Side-chain swaps in a minibinder against a cupin protein

The target is a cupin type-2 domain-containing protein from Alphaproteobacteria.

Target sequence: MPKLDLSQIPFVGGSSYPGKLAEATAGRFVQRLGDADGLTQYGVNIVRLEPAGMSSLRHYHMEQDEFAIVLSGTCTLIDDDGEHEMQPGDCAAWPAGEPNGHHLVNKTDAPATFLVVGTRTPTETAYYSDLDMMVKDDADGESFTRKDGSPLTADQIGDDG

Starting binder sequence: LSEFLDGLTDEQRAYVLKMAQESADAAAEQGGDPDKAFTAQVKAEARYIKANGGHIIYEDYHY

Modelled complex:
Amino acid sequence: MPKLDLSQIPFVGGSSYPGKLAEATAGRFVQRLGDADGLTQYGVNIVRLEPAGMSSLRHYHMEQDEFAIVLSGTCTLIDDDGEHEMQPGDCAAWPAGEPNGHHLVNKTDAPATFLVVGTRTPTETAYYSDLDMMVKDDADGESFTRKDGSPLTADQIGDDG
Amino acid sequence: LSEFLDGLTDEQRAYVLKMAQESADAAAEQGGDPDKAFTAQVKAEARYIKANGGHIIYEDYHY
Repeated sequence: MPKLDLSQIPFVGGSSYPGKLAEATAGRFVQRLGDADGLTQYGVNIVRLEPAGMSSLRHYHMEQDEFAIVLSGTCTLIDDDGEHEMQPGDCAAWPAGEPNGHHLVNKTDAPATFLVVGTRTPTETAYYSDLDMMVKDDADGESFTRKDGSPLTADQIGDDG
Repeated sequence: LSEFLDGLTDEQRAYVLKMAQESADAAAEQGGDPDKAFTAQVKAEARYIKANGGHIIYEDYHY
């Protein structure tokens, strides 16, 4: 049915970040709108950030465009140029290949929500701006490494073994 | 459900079932129907895989 019933689409937490890095998304929950109606060419999601929550580790994409609009509460956009407050109705866009690492954070005491659209591609590379990490996504799956391609270290992911 | 999983590799199937279980668990916690959430996510993930030549693209990157 083309009209979505949002009450039937859960907010799902978690991420694929390795080890303790997954804690970066502890306060982030995603409602997958596009998937619910069978969109495949891009993701359309509502994201809820609890107080202190982050949308992601700060990053930029090589192949995928992103667009966001704040729906409720107040978010802070952090990028290479600093911090930029975003109120409901404020928008941001990040073209593929632009090396300005970005994420949204909730610095307030109340929940915030934003809608995000991201294109989907058969392959992707993203670079994380605040740590020595990158991710490659292709037919073999998702692979997190240091930016030189070597494995992440135990200090980065919290694994002594 | 099995018709959506048929033809997937072991890795694709594991991914689809993992995402579906996460959706079901979230639905149960939020007062929704976990069986409907599970089935909806299996269909969504399988549809995506078929539309993209059998490739998995893990979660929409990085909001």

All structures and outcomes here come from computation, and none was measured in an experiment.

1. With A26->I, the modelled complex seems far more loosely bound than with the starting design, which remains the baseline. A26, in the binder's first helix, lies against target P10 and V12. The isoleucine candidate cannot be placed reliably on the target, which suggests that this loop leaves little room for more than a methyl group.

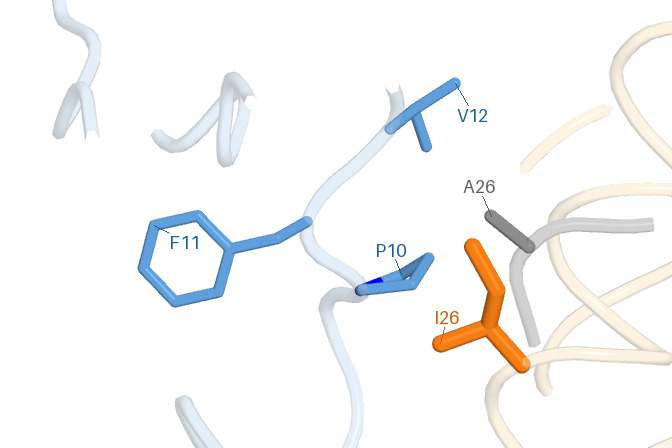
A26->I beside target P10, F11 and V12, with the old side chain gray, the new one orange and target residues blue. Throughout, dashed lines are the polar contacts of just the one model drawn; the description keeps to bonds found in a majority of the models.

2. Should R47->T be adopted, the target is predicted to be held about equally tightly. R47, in the binder's second helix, rests on target G38 and T40, whereas threonine only grazes T40. Binder Q41 meanwhile gains a hydrogen bond to target D35. The long arginine appears dispensable, but the swap is not kept.

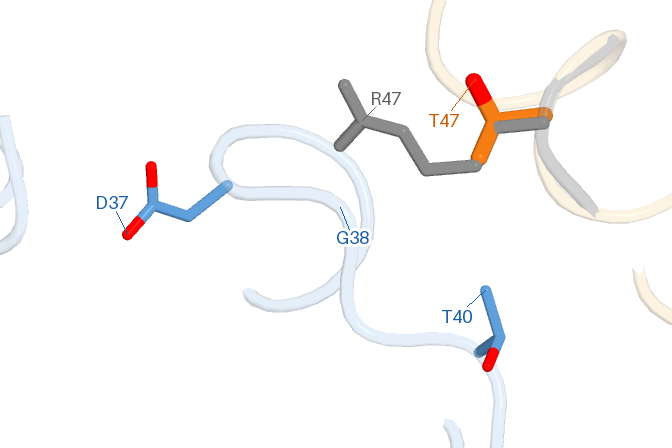
R47->T near target D37, G38 and T40.

3. Versus the baseline, the candidate with Q41->I and Y48->W is predicted to bind worse. In the second helix, Q41 only brushes target R32 and D35, while Y48 lies on target T40 and R120. No dependable arrangement emerges for the new complex, so the loss cannot be assigned to either swap.

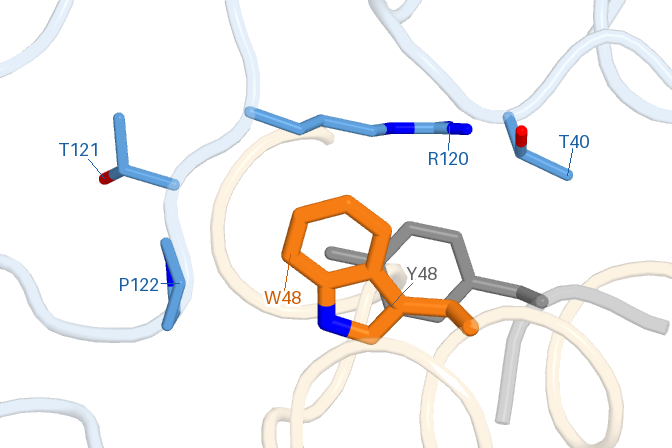
Y48->W near target T40, R120, T121 and P122.

4. The Y48->K variant is computed to bind the target far more tightly than the baseline. Lysine preserves the tyrosine's contacts with target T40 and R120 and adds a salt bridge to target D35, which probably outweighs having the positive R120 nearby. Binder Q41 also gains a hydrogen bond to D35, binder Y58 reaches target D137, and binder Y61 makes a backbone hydrogen bond to target Y17. This candidate becomes the baseline.

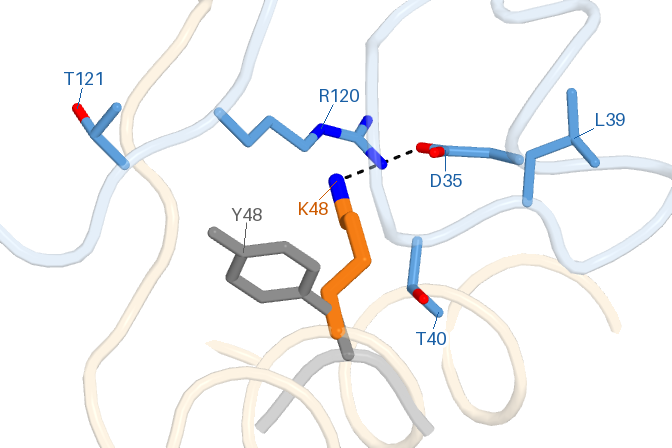
Y48->K among target D35, L39, T40 and R120.

5. If Y58->F is engineered into this binder, the target is expected to find it an essentially unchanged partner. In the binder's C-terminal loop, either ring lies against target D137, G141 and E142, so the tyrosine hydroxyl seems to add little. The baseline keeps Y58.

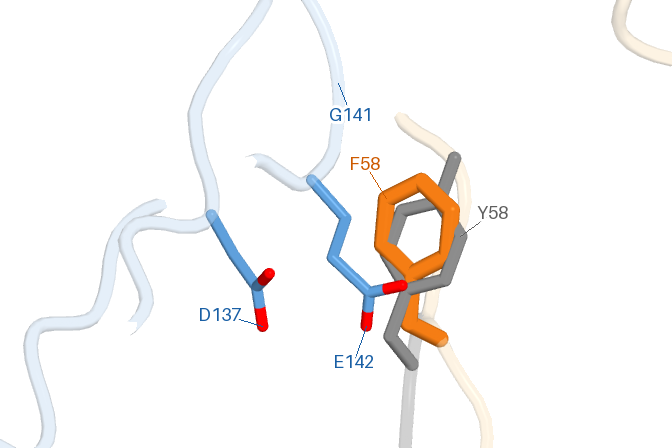
Y58->F beside target D137, G141 and E142.

6. Once H62->R is introduced, binding is expected to stay about level with the baseline. Both side chains touch target H61 from the C-terminal loop. Arginine trades a backbone hydrogen bond to target H59 for one to target R28, and also bonds to target Q64 and the T119 backbone. New hydrogen bonds need not bring a net gain, and H62 stays.

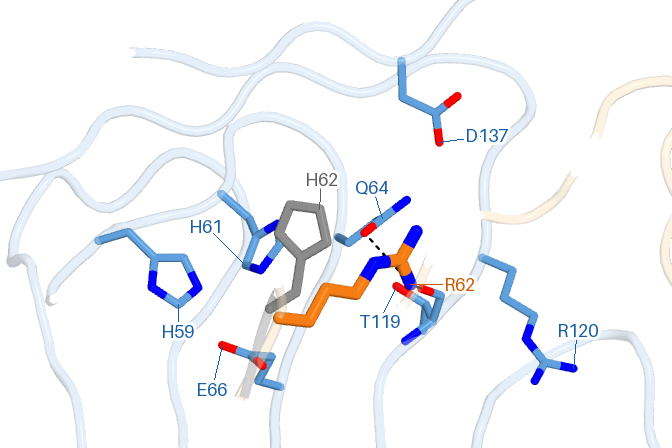
H62->R among target H59, H61, Q64 and T119.

7. With A26->N, the predicted complex seems much more loosely bound. Asparagine still touches target V12, but both it and binder A27 lose target P10. A new salt bridge from binder D60 to target R120, among other changes, does not compensate. As with isoleucine, the likely difficulty is a larger side chain in a close fit.

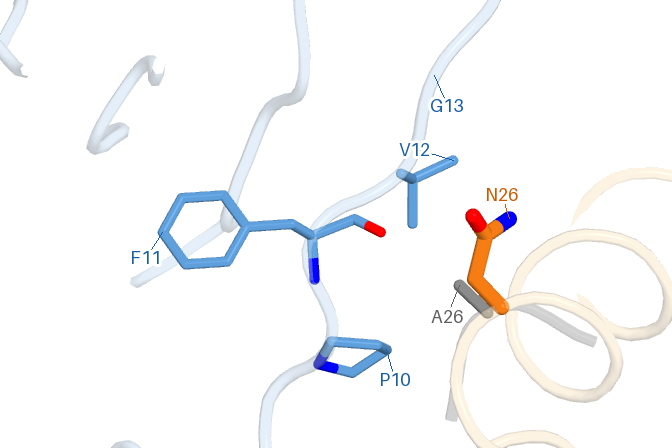
A26->N beside target P10, F11, V12 and G13.

8. Should A26->I and Y63->K be adopted together, the target is expected to be held far more weakly. The binder's terminal Y63 nestles among target R28, V30, N45, V47, S55 and V116, a partly nonpolar site suited to an aromatic ring. The candidate has no trustworthy placement. Since A26->I was already very damaging alone, the cost of the lysine is unknown.

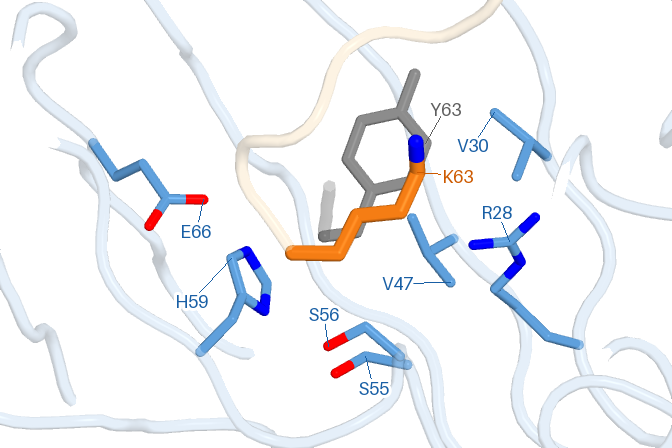
Y63->K among target R28, V30, V47 and S55.

9. Versus the baseline, Q41->K is modelled as binding worse. Glutamine's hydrogen bond to target D35 gives way to a positive charge near target R32. The binder shifts, and its K48 loses contact with target T40 and R120 while also approaching R32. Repulsion may play a part, though the contacts do not establish it as the cause.

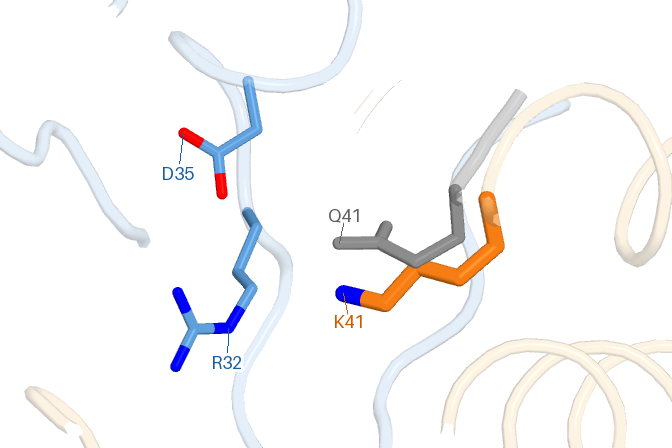
Q41->K near target R32 and D35.

10. If A27->K and Y58->V are both built in, the target is predicted to find the binder a far looser partner. In the first helix, lysine keeps alanine's contact with target P10, reaches target Q8 and bonds to the target S7 backbone, but binder A26 comes off P10. Valine retains only target E142, giving up D137 and G141. Either crowding at the helix or loss of the ring could be responsible.

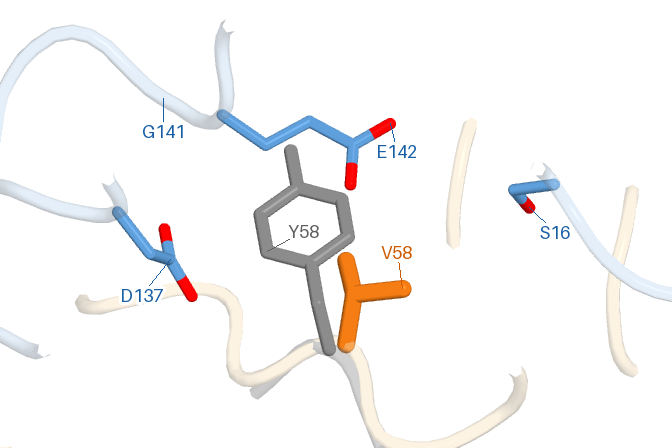
Y58->V near target D137, G141 and E142.

11. Once A26->L and Q30->M are combined, binding is expected to fall far below the baseline. Binder Q30 lies on target P10 and F11 and hydrogen-bonds to the F11 backbone, a role methionine is poorly equipped to fill. Leucine again enlarges position 26. Both swaps are plausible liabilities, but they are not separated here, and the candidate's position on the target is uncertain.

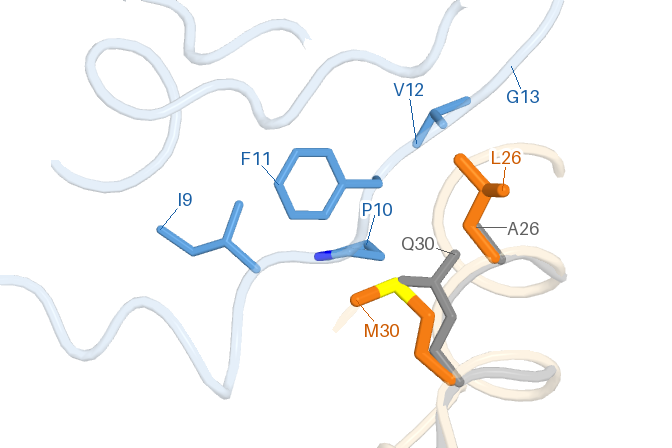
A26->L and Q30->M, overlaid on the baseline's pose, beside target P10, F11 and V12.

12. With E59->W, the computed complex seems more loosely bound. E59, in the C-terminal loop, forms a salt bridge with target R120. Tryptophan touches target Q64 and R120 but cannot supply that charge pairing. Its bulk may also disturb the loop, since binder Y58 loses target D137 and binder Y63 loses target R28 and V30.

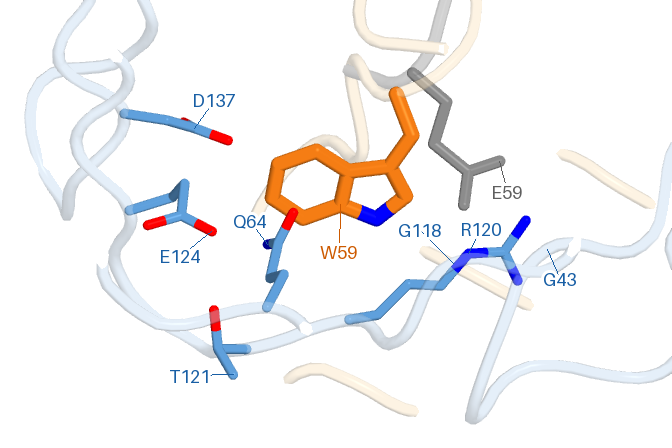
E59->W near target Q64, G118 and R120.

13. Should A26->W be adopted, the hold on the target is predicted to be far weaker. The indole finds target Q8, I9 and P10, but the binder moves: its A27 and Q30 leave P10, and Q30 loses its bond to the target F11 backbone. A large residue here apparently fits only by displacing its neighbours.

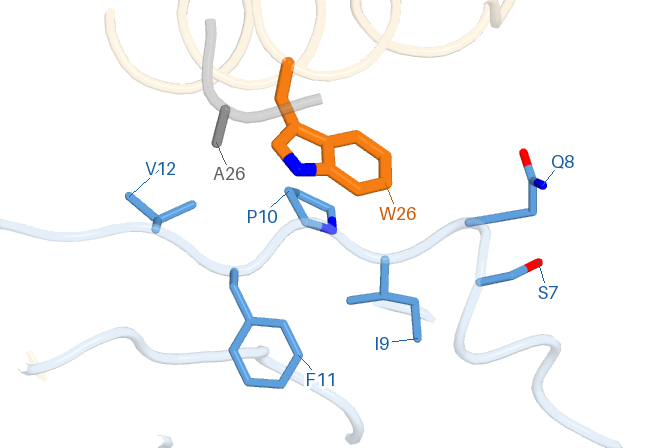
A26->W along target S7 through V12.

14. The Q41->R variant is predicted to bind about as tightly as the baseline and is not kept. Arginine gives up the hydrogen bond to target D35 and rests against target R32 despite their like charges. Binder K48 loses target T40 and R120, just as with Q41->K. Packing against R32 may compensate, but the contacts do not clearly explain why arginine fares better than lysine.

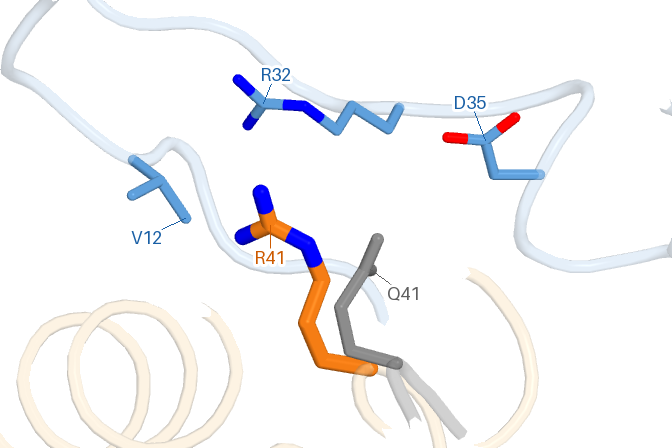
Q41->R near target V12, R32 and D35.

15. If G32->I is engineered into the binder, the target is expected to find it a tighter partner. Glycine, in the loop between the helices, makes no lasting contact, whereas isoleucine lies on target Q8 and P10. Covering the proline ring with a nonpolar side chain probably more than repays binder A26's lost contact with P10. The swap joins K48 in the baseline.

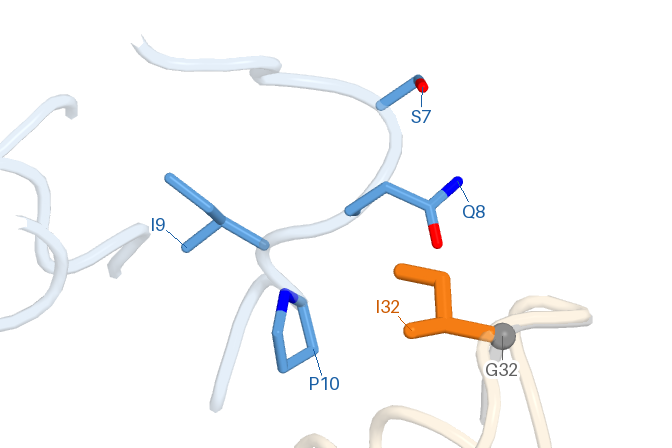
G32->I beside target S7, Q8, I9 and P10.

16. Once E11->K and Y61->R are added, binding is expected to increase relative to the baseline. In the first helix, E11 has no stable partner, while lysine hydrogen-bonds to the target D140 backbone. In the C-terminal loop, Y61 touches target H61, E124 and V135 and hydrogen-bonds to target D137. Arginine instead lies along target Y17, V135 and F144 and forms salt bridges with target D137 and E142, a plausible match for its hydrocarbon stem and charged tip. Neither swap can be credited alone, and both are carried forward.

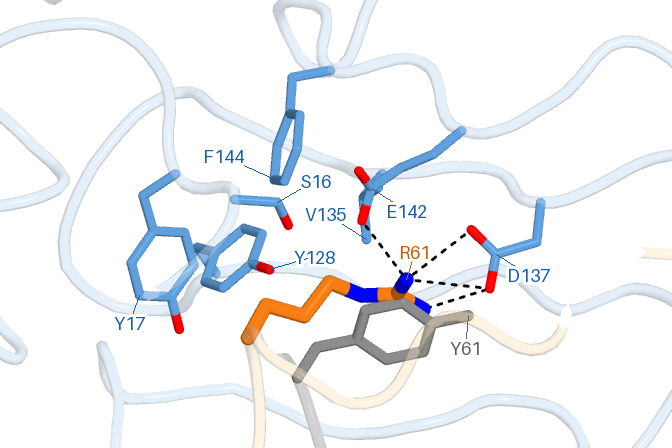
Y61->R among target Y17, V135, D137, E142 and F144.

17. With A44->R and D60->R, the modelled complex seems more loosely bound. In the second helix, R44 extends alanine's contact with target D35 to target A36, while binder Q41 loses its bond to D35. In the loop, R60 keeps aspartate's contacts with target S15 and R28 but brings positive charge near target R32. Crowding, repulsion or both could explain the loss.

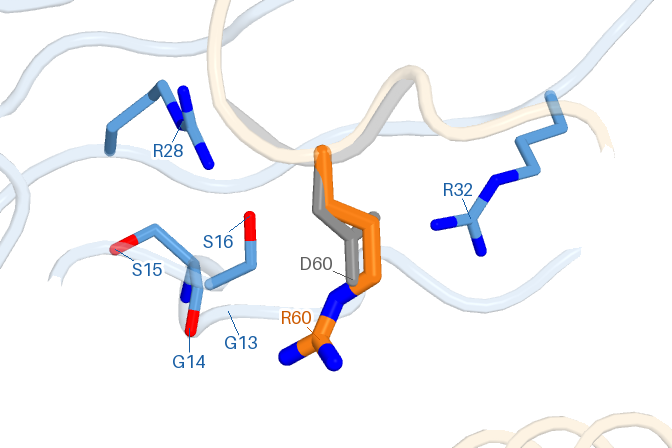
D60->R near target S15, R28 and R32.

18. Versus the present baseline, H62->R is again predicted to bind about equally well. Histidine now touches target H59, H61 and Y128 and hydrogen-bonds to the latter two. Arginine rests on target H61 and G118 and bonds to target R28, Q64 and the T119 backbone. One polar network seems to substitute for another, and H62 is retained.

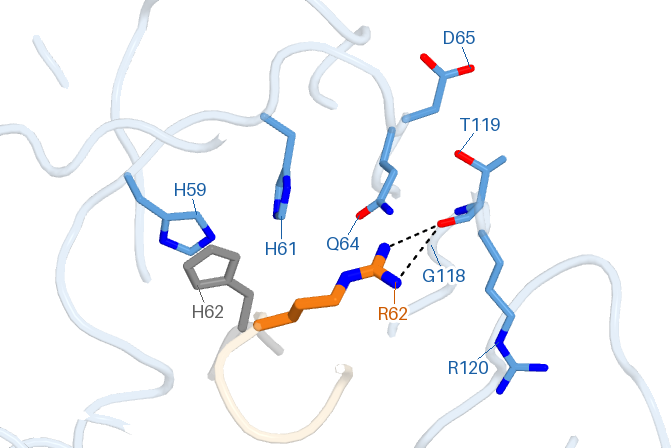
H62->R among target H61, Q64, G118 and T119.

19. The D60->K variant is computed to bind about as tightly as the baseline, which stands. Both residues touch target S15 and use their backbone to hydrogen-bond to target R28, which may be why reversing the charge matters little. Positive charge at this position is therefore unlikely, by itself, to explain candidate 17.

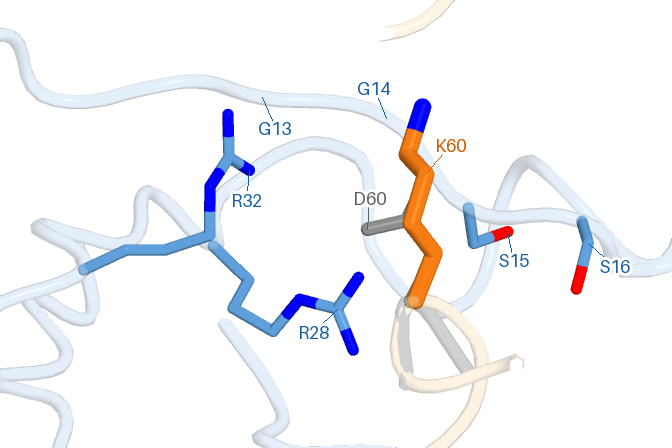
D60->K near target S15, R28 and R32.

The best design overall is candidate 16, carrying E11->K, G32->I, Y48->K and Y61->R. It is predicted to bind far better than the start, and its interface is modelled with confidence.

Final sequence: LSEFLDGLTDKQRAYVLKMAQESADAAAEQGIDPDKAFTAQVKAEARKIKANGGHIIYEDRHY

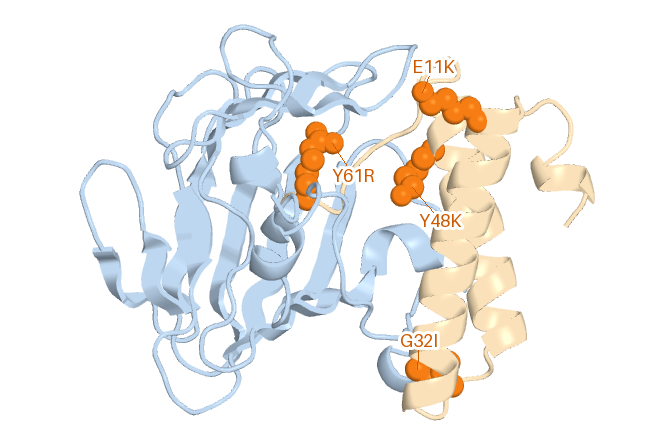
The final complex, with the target pale blue, the binder pale orange and side chains that differ from the start as orange spheres.

The predictions favor, most clearly, lysine at binder position 48, where it pairs with target D35. Along the target's Q8 to V12 stretch, they favor a small alanine at 26 and a nonpolar isoleucine at 32, with binder A27 and Q30 completing the contact. K11 and R61 are favored as a pair, the first reaching the target D140 backbone and the second the acidic target residues D137 and E142.

In the binder's C-terminal loop, the predictions favor glutamate at 59 opposite target R120. Keeping aromatic rings at 58 and 63 is prudent, although their removal is tested only alongside other swaps. Threonine at 47, phenylalanine at 58, lysine at 60 and arginine at 41 or 62 are tolerated without benefit. The changes to avoid are larger residues at 26 above all, along with lysine at 41, tryptophan at 59, and the pairings of K27 with V58, I41 with W48, and R44 with R60.